Student: The target is tRNA (Adenine22-N1)-methyltransferase from Dielma fastidiosa.

Target sequence: MKLSKRLAAIKQFVLKDSILADIGCDHAYLPCACVLDGTCVRAYACDINEGPLQRAMATIKETDTLDRVFPLLCAGLSDCPEEVDCVIISGMGYETIKMILENDFERLPQFKRLILQSNSDVDLLRQWLSDHSFAIVDEDLVHEGHYYQIVVAEPFGGRKLSDDEILFGPLMPQKELFQEYWEYRRHKLSLILDQLAEDHDKYAELTELFQRIDKQLKTSS

Starting binder: NDEIEKAMKSFAKLLKKLVDFDDDFDDVIIDILLAKFKDEYGDDEEKIKEVKEKLEKLMKELKQ

Predicted structure:
């Protein structure tokens, strides 16, 4: 079984000897890979829908992990076993991740680590984590068709992030692809600003964003 | 009609260049393209609405 670059990057943050829940598990490649290489003691392949769980079961059978990887039909974290101490929530938009976290907010301190990959509004995800005292303990940036940002959070020891840390990520400037990604974003934003009427109600906002990106790239280069 | 079809062919190429998976510039990009449509074909509200709906649909498809 071969993991995509995105899934391999997420997997690197799974805690050794953990009990994992993969929320929205799709084919369950991650939980199966984690038990096969001895990273996890056991894993739960979680999804709200039956279709993904049928695909997960096929992978579990193919990898001979029936004794260690368990499909679980549940809405987010609602039926997550109490033994779970490491959670992956990936391949979803920010609003969905937020809903999953808020629906079971009182359970979140149970988890030693949350590994989050939002397809959208990663700055809002960092803001949410900062507002709720979660520590961002690591991050990663991977390019596979799209750029994917991975945010690794733990339930205590968080601090208030600055506006630039919210936008760029407190640990992202150190990552290999950081310059490339934000140069790409700056260029795309310049193309948009070249076409946008100066009296458009978003013009000032996007100009400020461009300036923030430009300043960051000069600082972190 | 022919104006909308011609515009959408041109706009599809530009959307593919400007739209990205994790981008939050969608509404701004649509506004740019609608302004271009108005400049070239005029301010027919029904045509503008139809172009907007087609652009929004195409943008969702490109993000998948």
């Amino acid at each position: 079984m071969k993991l995509s670059k995105r899934l391999a990057a997420i997997k690197q943050f799974v805690l050794k000897d953990s009990i994992l829940a993969d929320i929205g598990c799709d084919h369950a490649y991650l939980p199966c890979a984690c038990v096969l290489d001895g990273t996890c003691v056991r894993a739960y392949a979680c999804d709200i829908n039956e279709g993904p769980l049928q695909r997960a079961m096929a992978t579990i059978k193919e990898t001979d992990t029936l004794d260690r990887v368990f499909p679980l039909l549940c809405a987010g974290l609602s039926d997550c076993p109490e033994e779970v101490d490491c959670v992956i929530i990936s391949g979803m938009g920010y609003e969905t991740i937020k809903m999953i976290l808020e629906n079971d907010f009182e359970r979140l301190p149970q988890f030693k680590r949350l590994i989050l990959q939002s397809n959208s509004d990663v700055d809002l995800l960092r803001q949410w984590l900062s507002d709720h005292s979660f520590a961002i303990v690591d991050e990663d940036l991977v390019h596979e068709g799209h750029y994917y940002q991975i945010v690794v959070a733990e339930p205590f020891g968080g601090r208030k992030l600055s506006d630039d840390e919210i936008l760029f990520g407190p640990l992202m400037p150190q990552k290999e692809l950081f310059q490339e990604y934000w140069e790409y974003r700056r260029h795309k934003l310049s193309l948009i600003l070249d076409q946008l009427a100066e009296d458009h109600d978003k013009y000032a906002e996007l100009t400020e964003l461009f300036q923030r990106i430009d300043k960051q790239l000069k600082t972190s280069s | 009609n022919d104006e909308i079809e011609k515009a959408m062919k041109s706009f599809a190429k530009l959307l593919k260049k400007l739209v990205d998976f994790d981008d939050d510039f969608d509404d701004v990009i649509i506004d740019i393209l609608l302004a271009k449509f108005k400049d070239e074909y005029g301010d027919d509200e029904e045509k503008i609405k139809e172009v907007k709906e087609k652009l929004e649909k195409l943008m969702k498809e490109l993000k998948q």

Tutor: All structures and binding outcomes here are computed, not measured.

Student: What does D24->E do in the binder?

Tutor: Predicted binding is improved. The loop residue D24 sits near the target's D121, a like charge, whereas the longer E24 forms a salt bridge with the target's R185. Trading repulsion for attraction probably helps, although neighbors also rearrange: the binder's D20 gains a salt bridge to R185, and its D22 loses a hydrogen bond to the target's Y181. This variant becomes the parent.

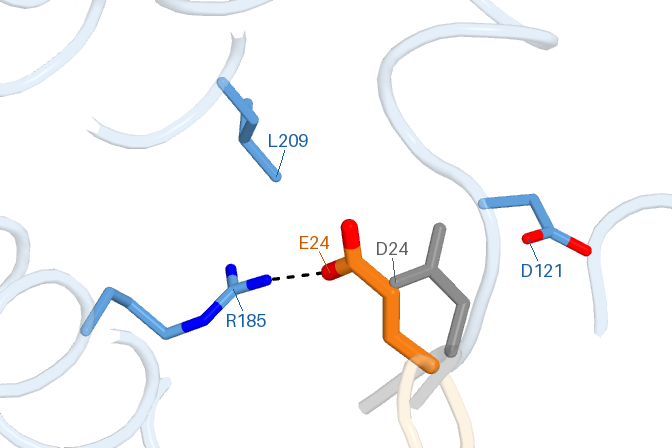
D24->E near target D121, R185 and L209, with the old side chain gray, the new one orange and target residues blue. These views use one predicted model apiece and draw its polar contacts as dashes; the text follows the consensus of the predictions, so the two can differ.

Student: What about D20->E + I29->L?

Tutor: Predicted binding is sharply reduced. In the loop, D20 hydrogen-bonds to the target's Y184 and pairs with R185, while E20 only grazes the surface. In helix 2, L29 meets the target's I192 as I29 does. The binder's L18 also loses the target's L191 and I192. The longer acid may unsettle the loop, but either swap could be responsible.

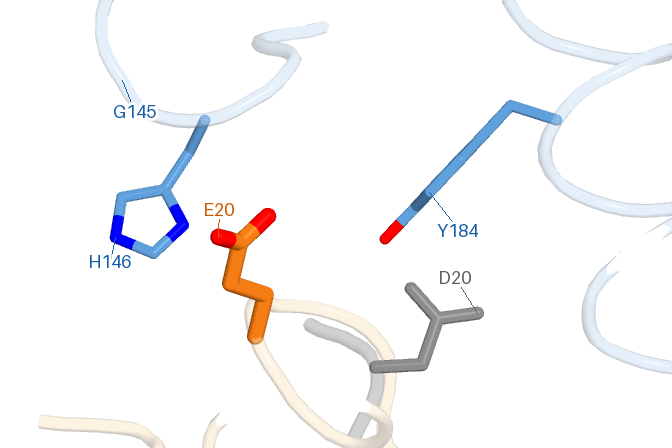
D20->E with target G145, H146 and Y184, the old binder overlaid on the new pose.

Student: And E24->G + I32->T?

Tutor: This pair also greatly reduces predicted binding. Glycine gives up the salt bridge to the target's R185. In helix 2, I32 lies against the target's I192, Q195 and L196, but the smaller, polar threonine keeps only Q195. Both losses could matter, and the parent stays.

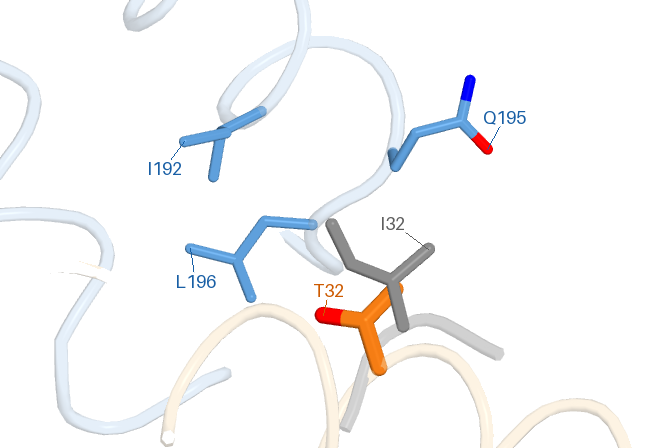
I32->T with target I192, Q195 and L196.

Student: How does K17->E + F21->Q fare?

Tutor: It improves predicted binding. The loop's F21 rests against the target's Y147, Y181 and Y184. Q21 touches H146 and Y147, hydrogen-bonds to the backbone of Y147, and uses its own backbone to bond to Y184. In helix 1, E17 loses the lysine's contact with the target's L191 but keeps the backbone bond to K188. The new polar bonds are a plausible reason, though the swaps are not separated. Both carry forward.

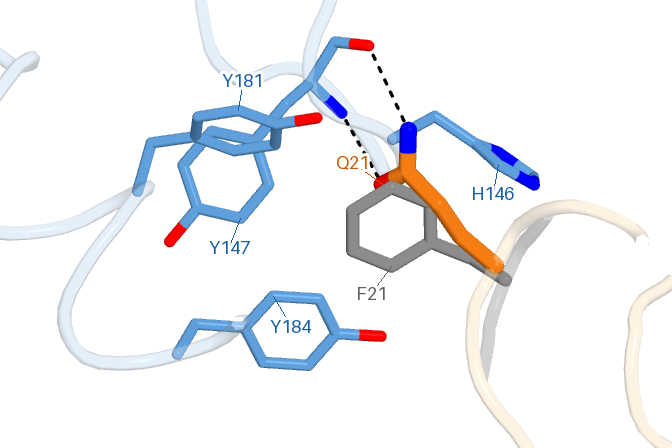
F21->Q with target H146, Y147, Y181 and Y184.

Student: What happens with Q21->L?

Tutor: Predicted binding is reduced. Leucine still touches the target's H146, but the hydrogen bonds to Y147 and Y184 disappear. It is close to glutamine in size and has no amide, which suggests that filling the space is not enough.

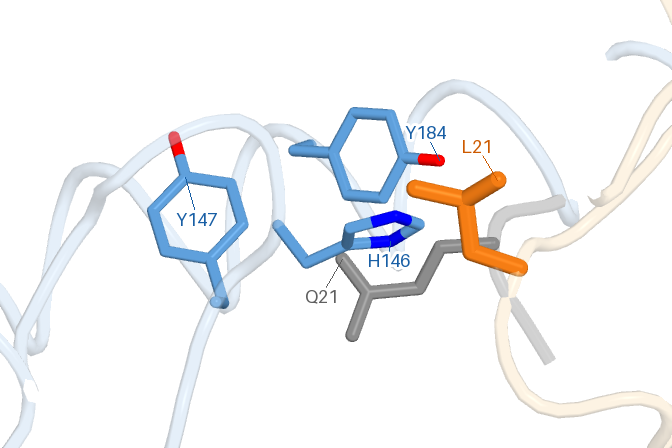
Q21->L with target H146, Y147 and Y184.

Student: And Q21->G?

Tutor: Again, predicted binding is reduced. Glycine merely brushes the target's H146 and loses the bonds to Y147 and Y184. The binder's D20 switches its salt bridge from the target's R185 to K188, and the backbones of E17 and V19 let go of K188. Glutamine seems to help position this whole stretch, so it stays.

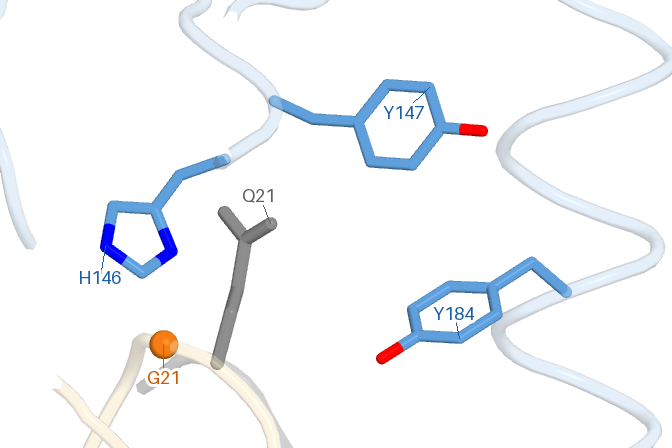
Q21->G with target H146, Y147 and Y184.

Student: What comes of V19->M + D31->L?

Tutor: A large reduction in predicted binding. In the loop, M19 keeps valine's backbone bond to the target's K188. In helix 2, D31 hydrogen-bonds to the target's H200, which a leucine side chain cannot do, and the binder's neighboring I32 loses the target's I192. That points toward position 31, without clearing the methionine.

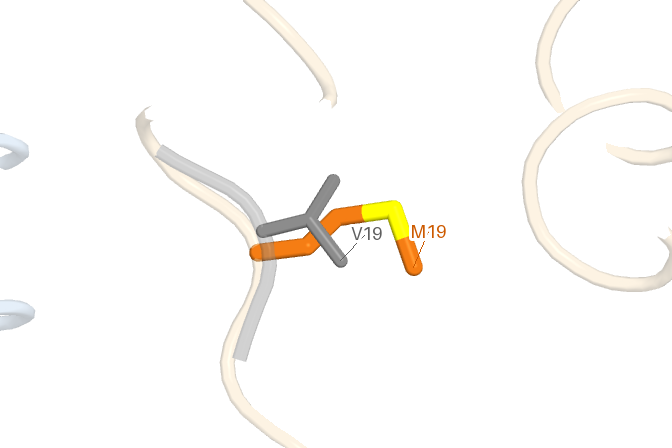
V19->M, with no target residue near enough to be drawn.

Student: How about D20->G + E56->K?

Tutor: Predicted binding is improved, and this becomes the parent. G20 gives up the aspartate's hydrogen bond to the target's Y184 and salt bridge to R185. Position 56, in helix 3, has no lasting target contact with either side chain, though the binder's K63 gains a backbone bond to the target's H146. The contacts do not readily explain the gain; glycine may relieve loop strain, or the charge change may help. D20's bonds are evidently dispensable here, so their loss alone is a weak explanation for the earlier E20 result.

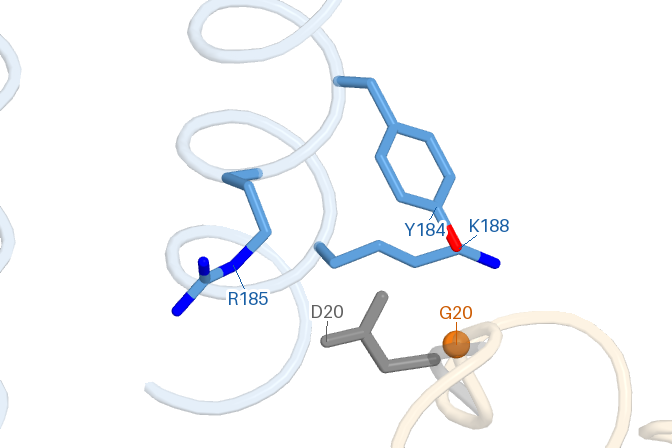
D20->G with target Y184, R185 and K188.

Student: What does Q21->E + E24->K give?

Tutor: Reduced predicted binding. E21 hydrogen-bonds to the target's H146 and the Y147 backbone but loses the bond to Y184. K24 leaves the target's R185 for salt bridges with D121 and D123, and the binder's D22 takes up R185. The binder's K63 loses H146. Attractive new charge pairs do not guarantee a better variant.

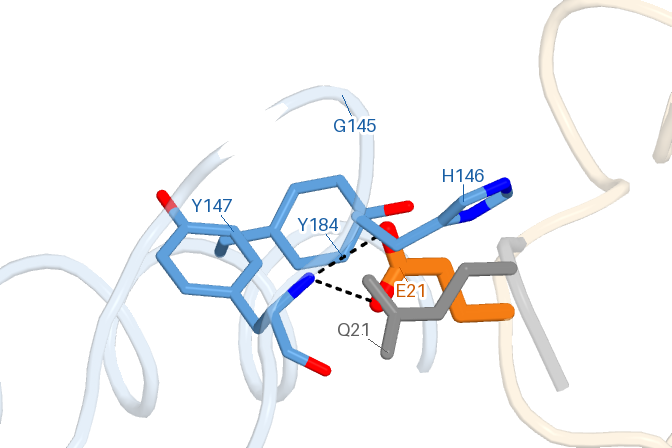
Q21->E with target G145, H146, Y147 and Y184.

Student: What about L18->D + E24->L?

Tutor: Predicted binding is greatly reduced, and the binder shifts on the target. L18, in helix 1, normally nestles against the target's L191 and I192. D18 instead sits by Y181 and Y184 and pairs with R185 and K188, while L24 trades R185 for K202 and L206. The binder's E17 and V19 lose their backbone bonds to K188. Each new side chain finds chemically suitable partners, apparently at the expense of the original fit.

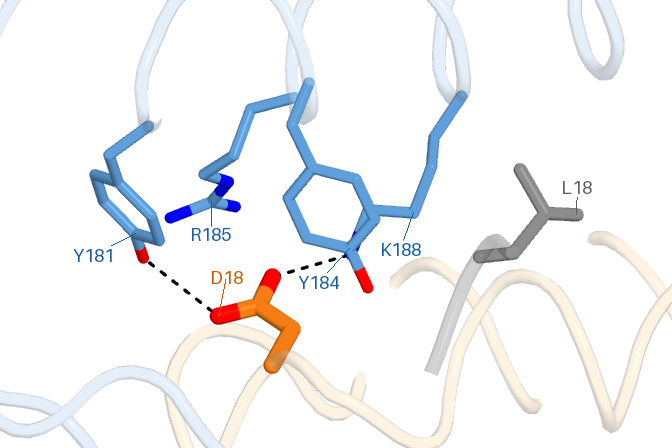
L18->D with target Y181, Y184, R185 and K188, the old binder overlaid on the new pose.

Student: And K16->E + E53->Q?

Tutor: Predicted binding is essentially unchanged. Position 16, in helix 1, only skims the target's K188 with either charge, and position 53, in helix 3, has no lasting contact before or after. Both are probably too peripheral to matter much. The parent is kept.

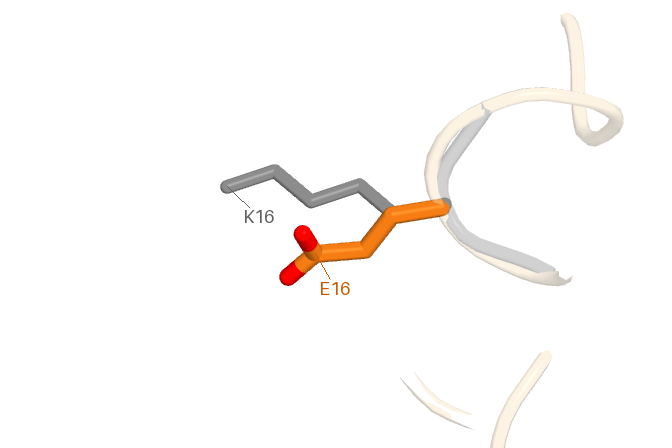
K16->E, with no target residue near enough to be drawn.

Student: How does Q21->E + F25->Q turn out?

Tutor: It reduces predicted binding. The loop's F25 covers a hydrophobic patch formed by the target's L189, I192, L206 and L209, and the smaller, polar Q25 reaches only I192 and L206. E21 keeps its bond to the target's Y147 backbone but loses the one to Y184. Poorer coverage of the patch may contribute, but its share is unknown.

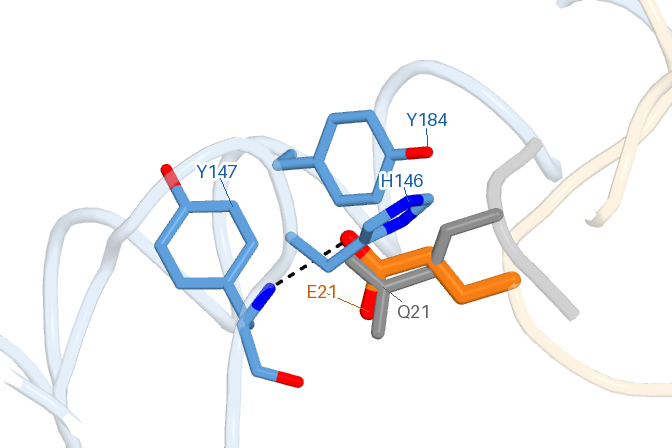
Q21->E with target H146, Y147 and Y184.

Student: What is the effect of E17->W + K63->H?

Tutor: Predicted binding is reduced. W17 keeps the backbone bond to the target's K188, but its large ring adds no contact. H63, in helix 3, loses the lysine's backbone bond to the target's H146, and the binder's L14 slips off the target's Q195. Side chains may thus affect backbone bonds indirectly, through how the helices sit.

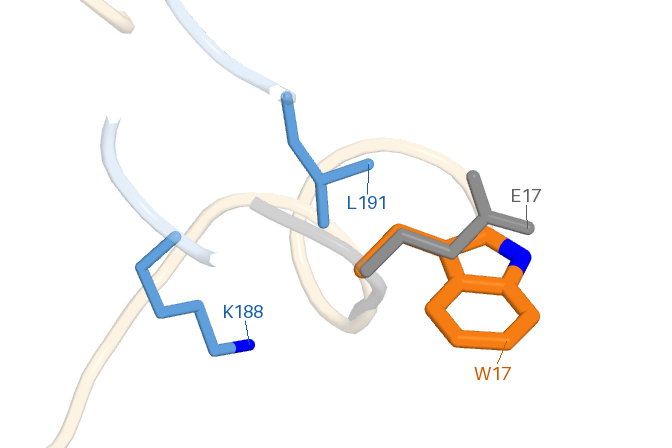
E17->W with target K188 and L191.

Student: And Q21->E by itself?

Tutor: Alone, it also reduces predicted binding. E21 keeps the bonds to the target's Y147 and Y184 and adds one to H143, though it no longer rests against H146, and the binder's K63 loses that residue too. The contacts explain this only partly; a charge may be costlier to bury here than a neutral amide. This swap could account for some of the loss in both pairs containing it.

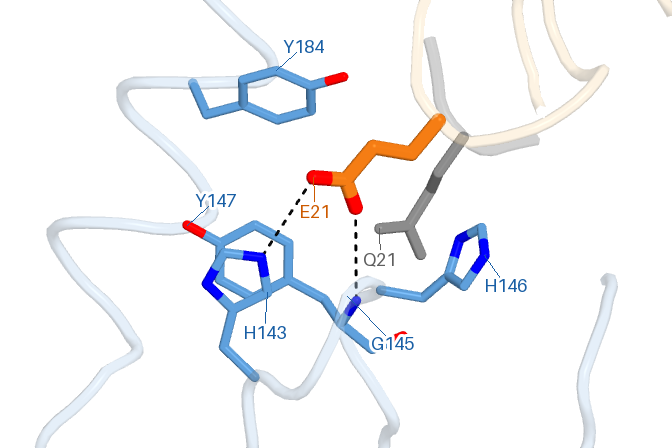
Q21->E with target H143, G145, H146, Y147 and Y184.

Student: What does I32->E do?

Tutor: Predicted binding is steeply reduced. Glutamate still touches the target's Q195 and L196 but loses I192. The binder's D31 loses its bond to the target's H200, and its L14 and K36 both lose Q195. A charge on this hydrophobic surface probably loosens the surrounding interface, consistent with the earlier variant carrying polar T32.

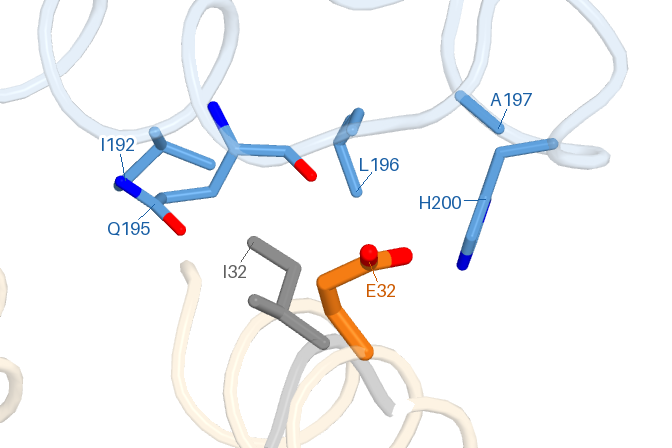
I32->E with target I192, Q195, L196, A197 and H200.

Student: Which design is best overall?

Tutor: The parent carrying K17->E + D20->G + F21->Q + D24->E + E56->K. Its predicted binding is greatly improved over the start, and its interface is modelled with confidence.

Final binder: NDEIEKAMKSFAKLLKELVGQDDEFDDVIIDILLAKFKDEYGDDEEKIKEVKEKLKKLMKELKQ

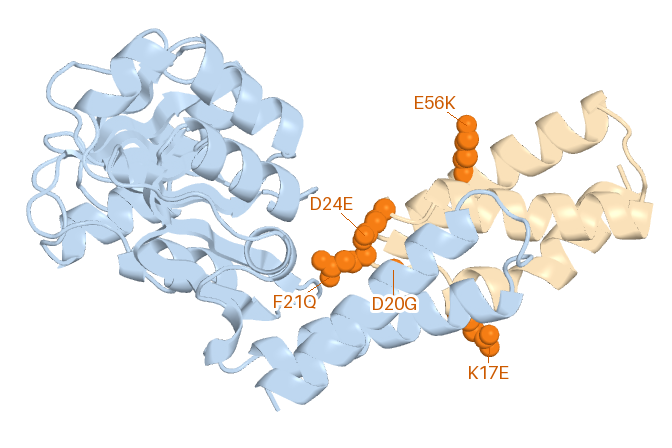
The whole final complex, with the target pale blue, the binder pale orange and side chains that differ from the start as orange spheres.

Student: So what does this target want from a binder?

Tutor: The predictions favor hydrophobic side chains over the target's L189, L191, I192, L196, L206 and L209, supplied by the binder's L18, F25, V28, I29 and I32. Only position 32 among these is tested alone.

Around that core, they favor a neutral amide at binder position 21, bonding to the target's Y147 backbone, and glutamate at 24, reaching the target's R185. The best design also has glycine at 20, hydrogen bonds from D31 and K36 to the target's H200 and Q195, and backbone bonds from E17 and V19 to K188 and from K63 to H146.

They disfavor a charge at binder position 32, and leucine, glycine or glutamate at 21. On the weaker evidence of paired swaps, they also argue against polar side chains at 18, 25 or 32 and against removing the acid at 31.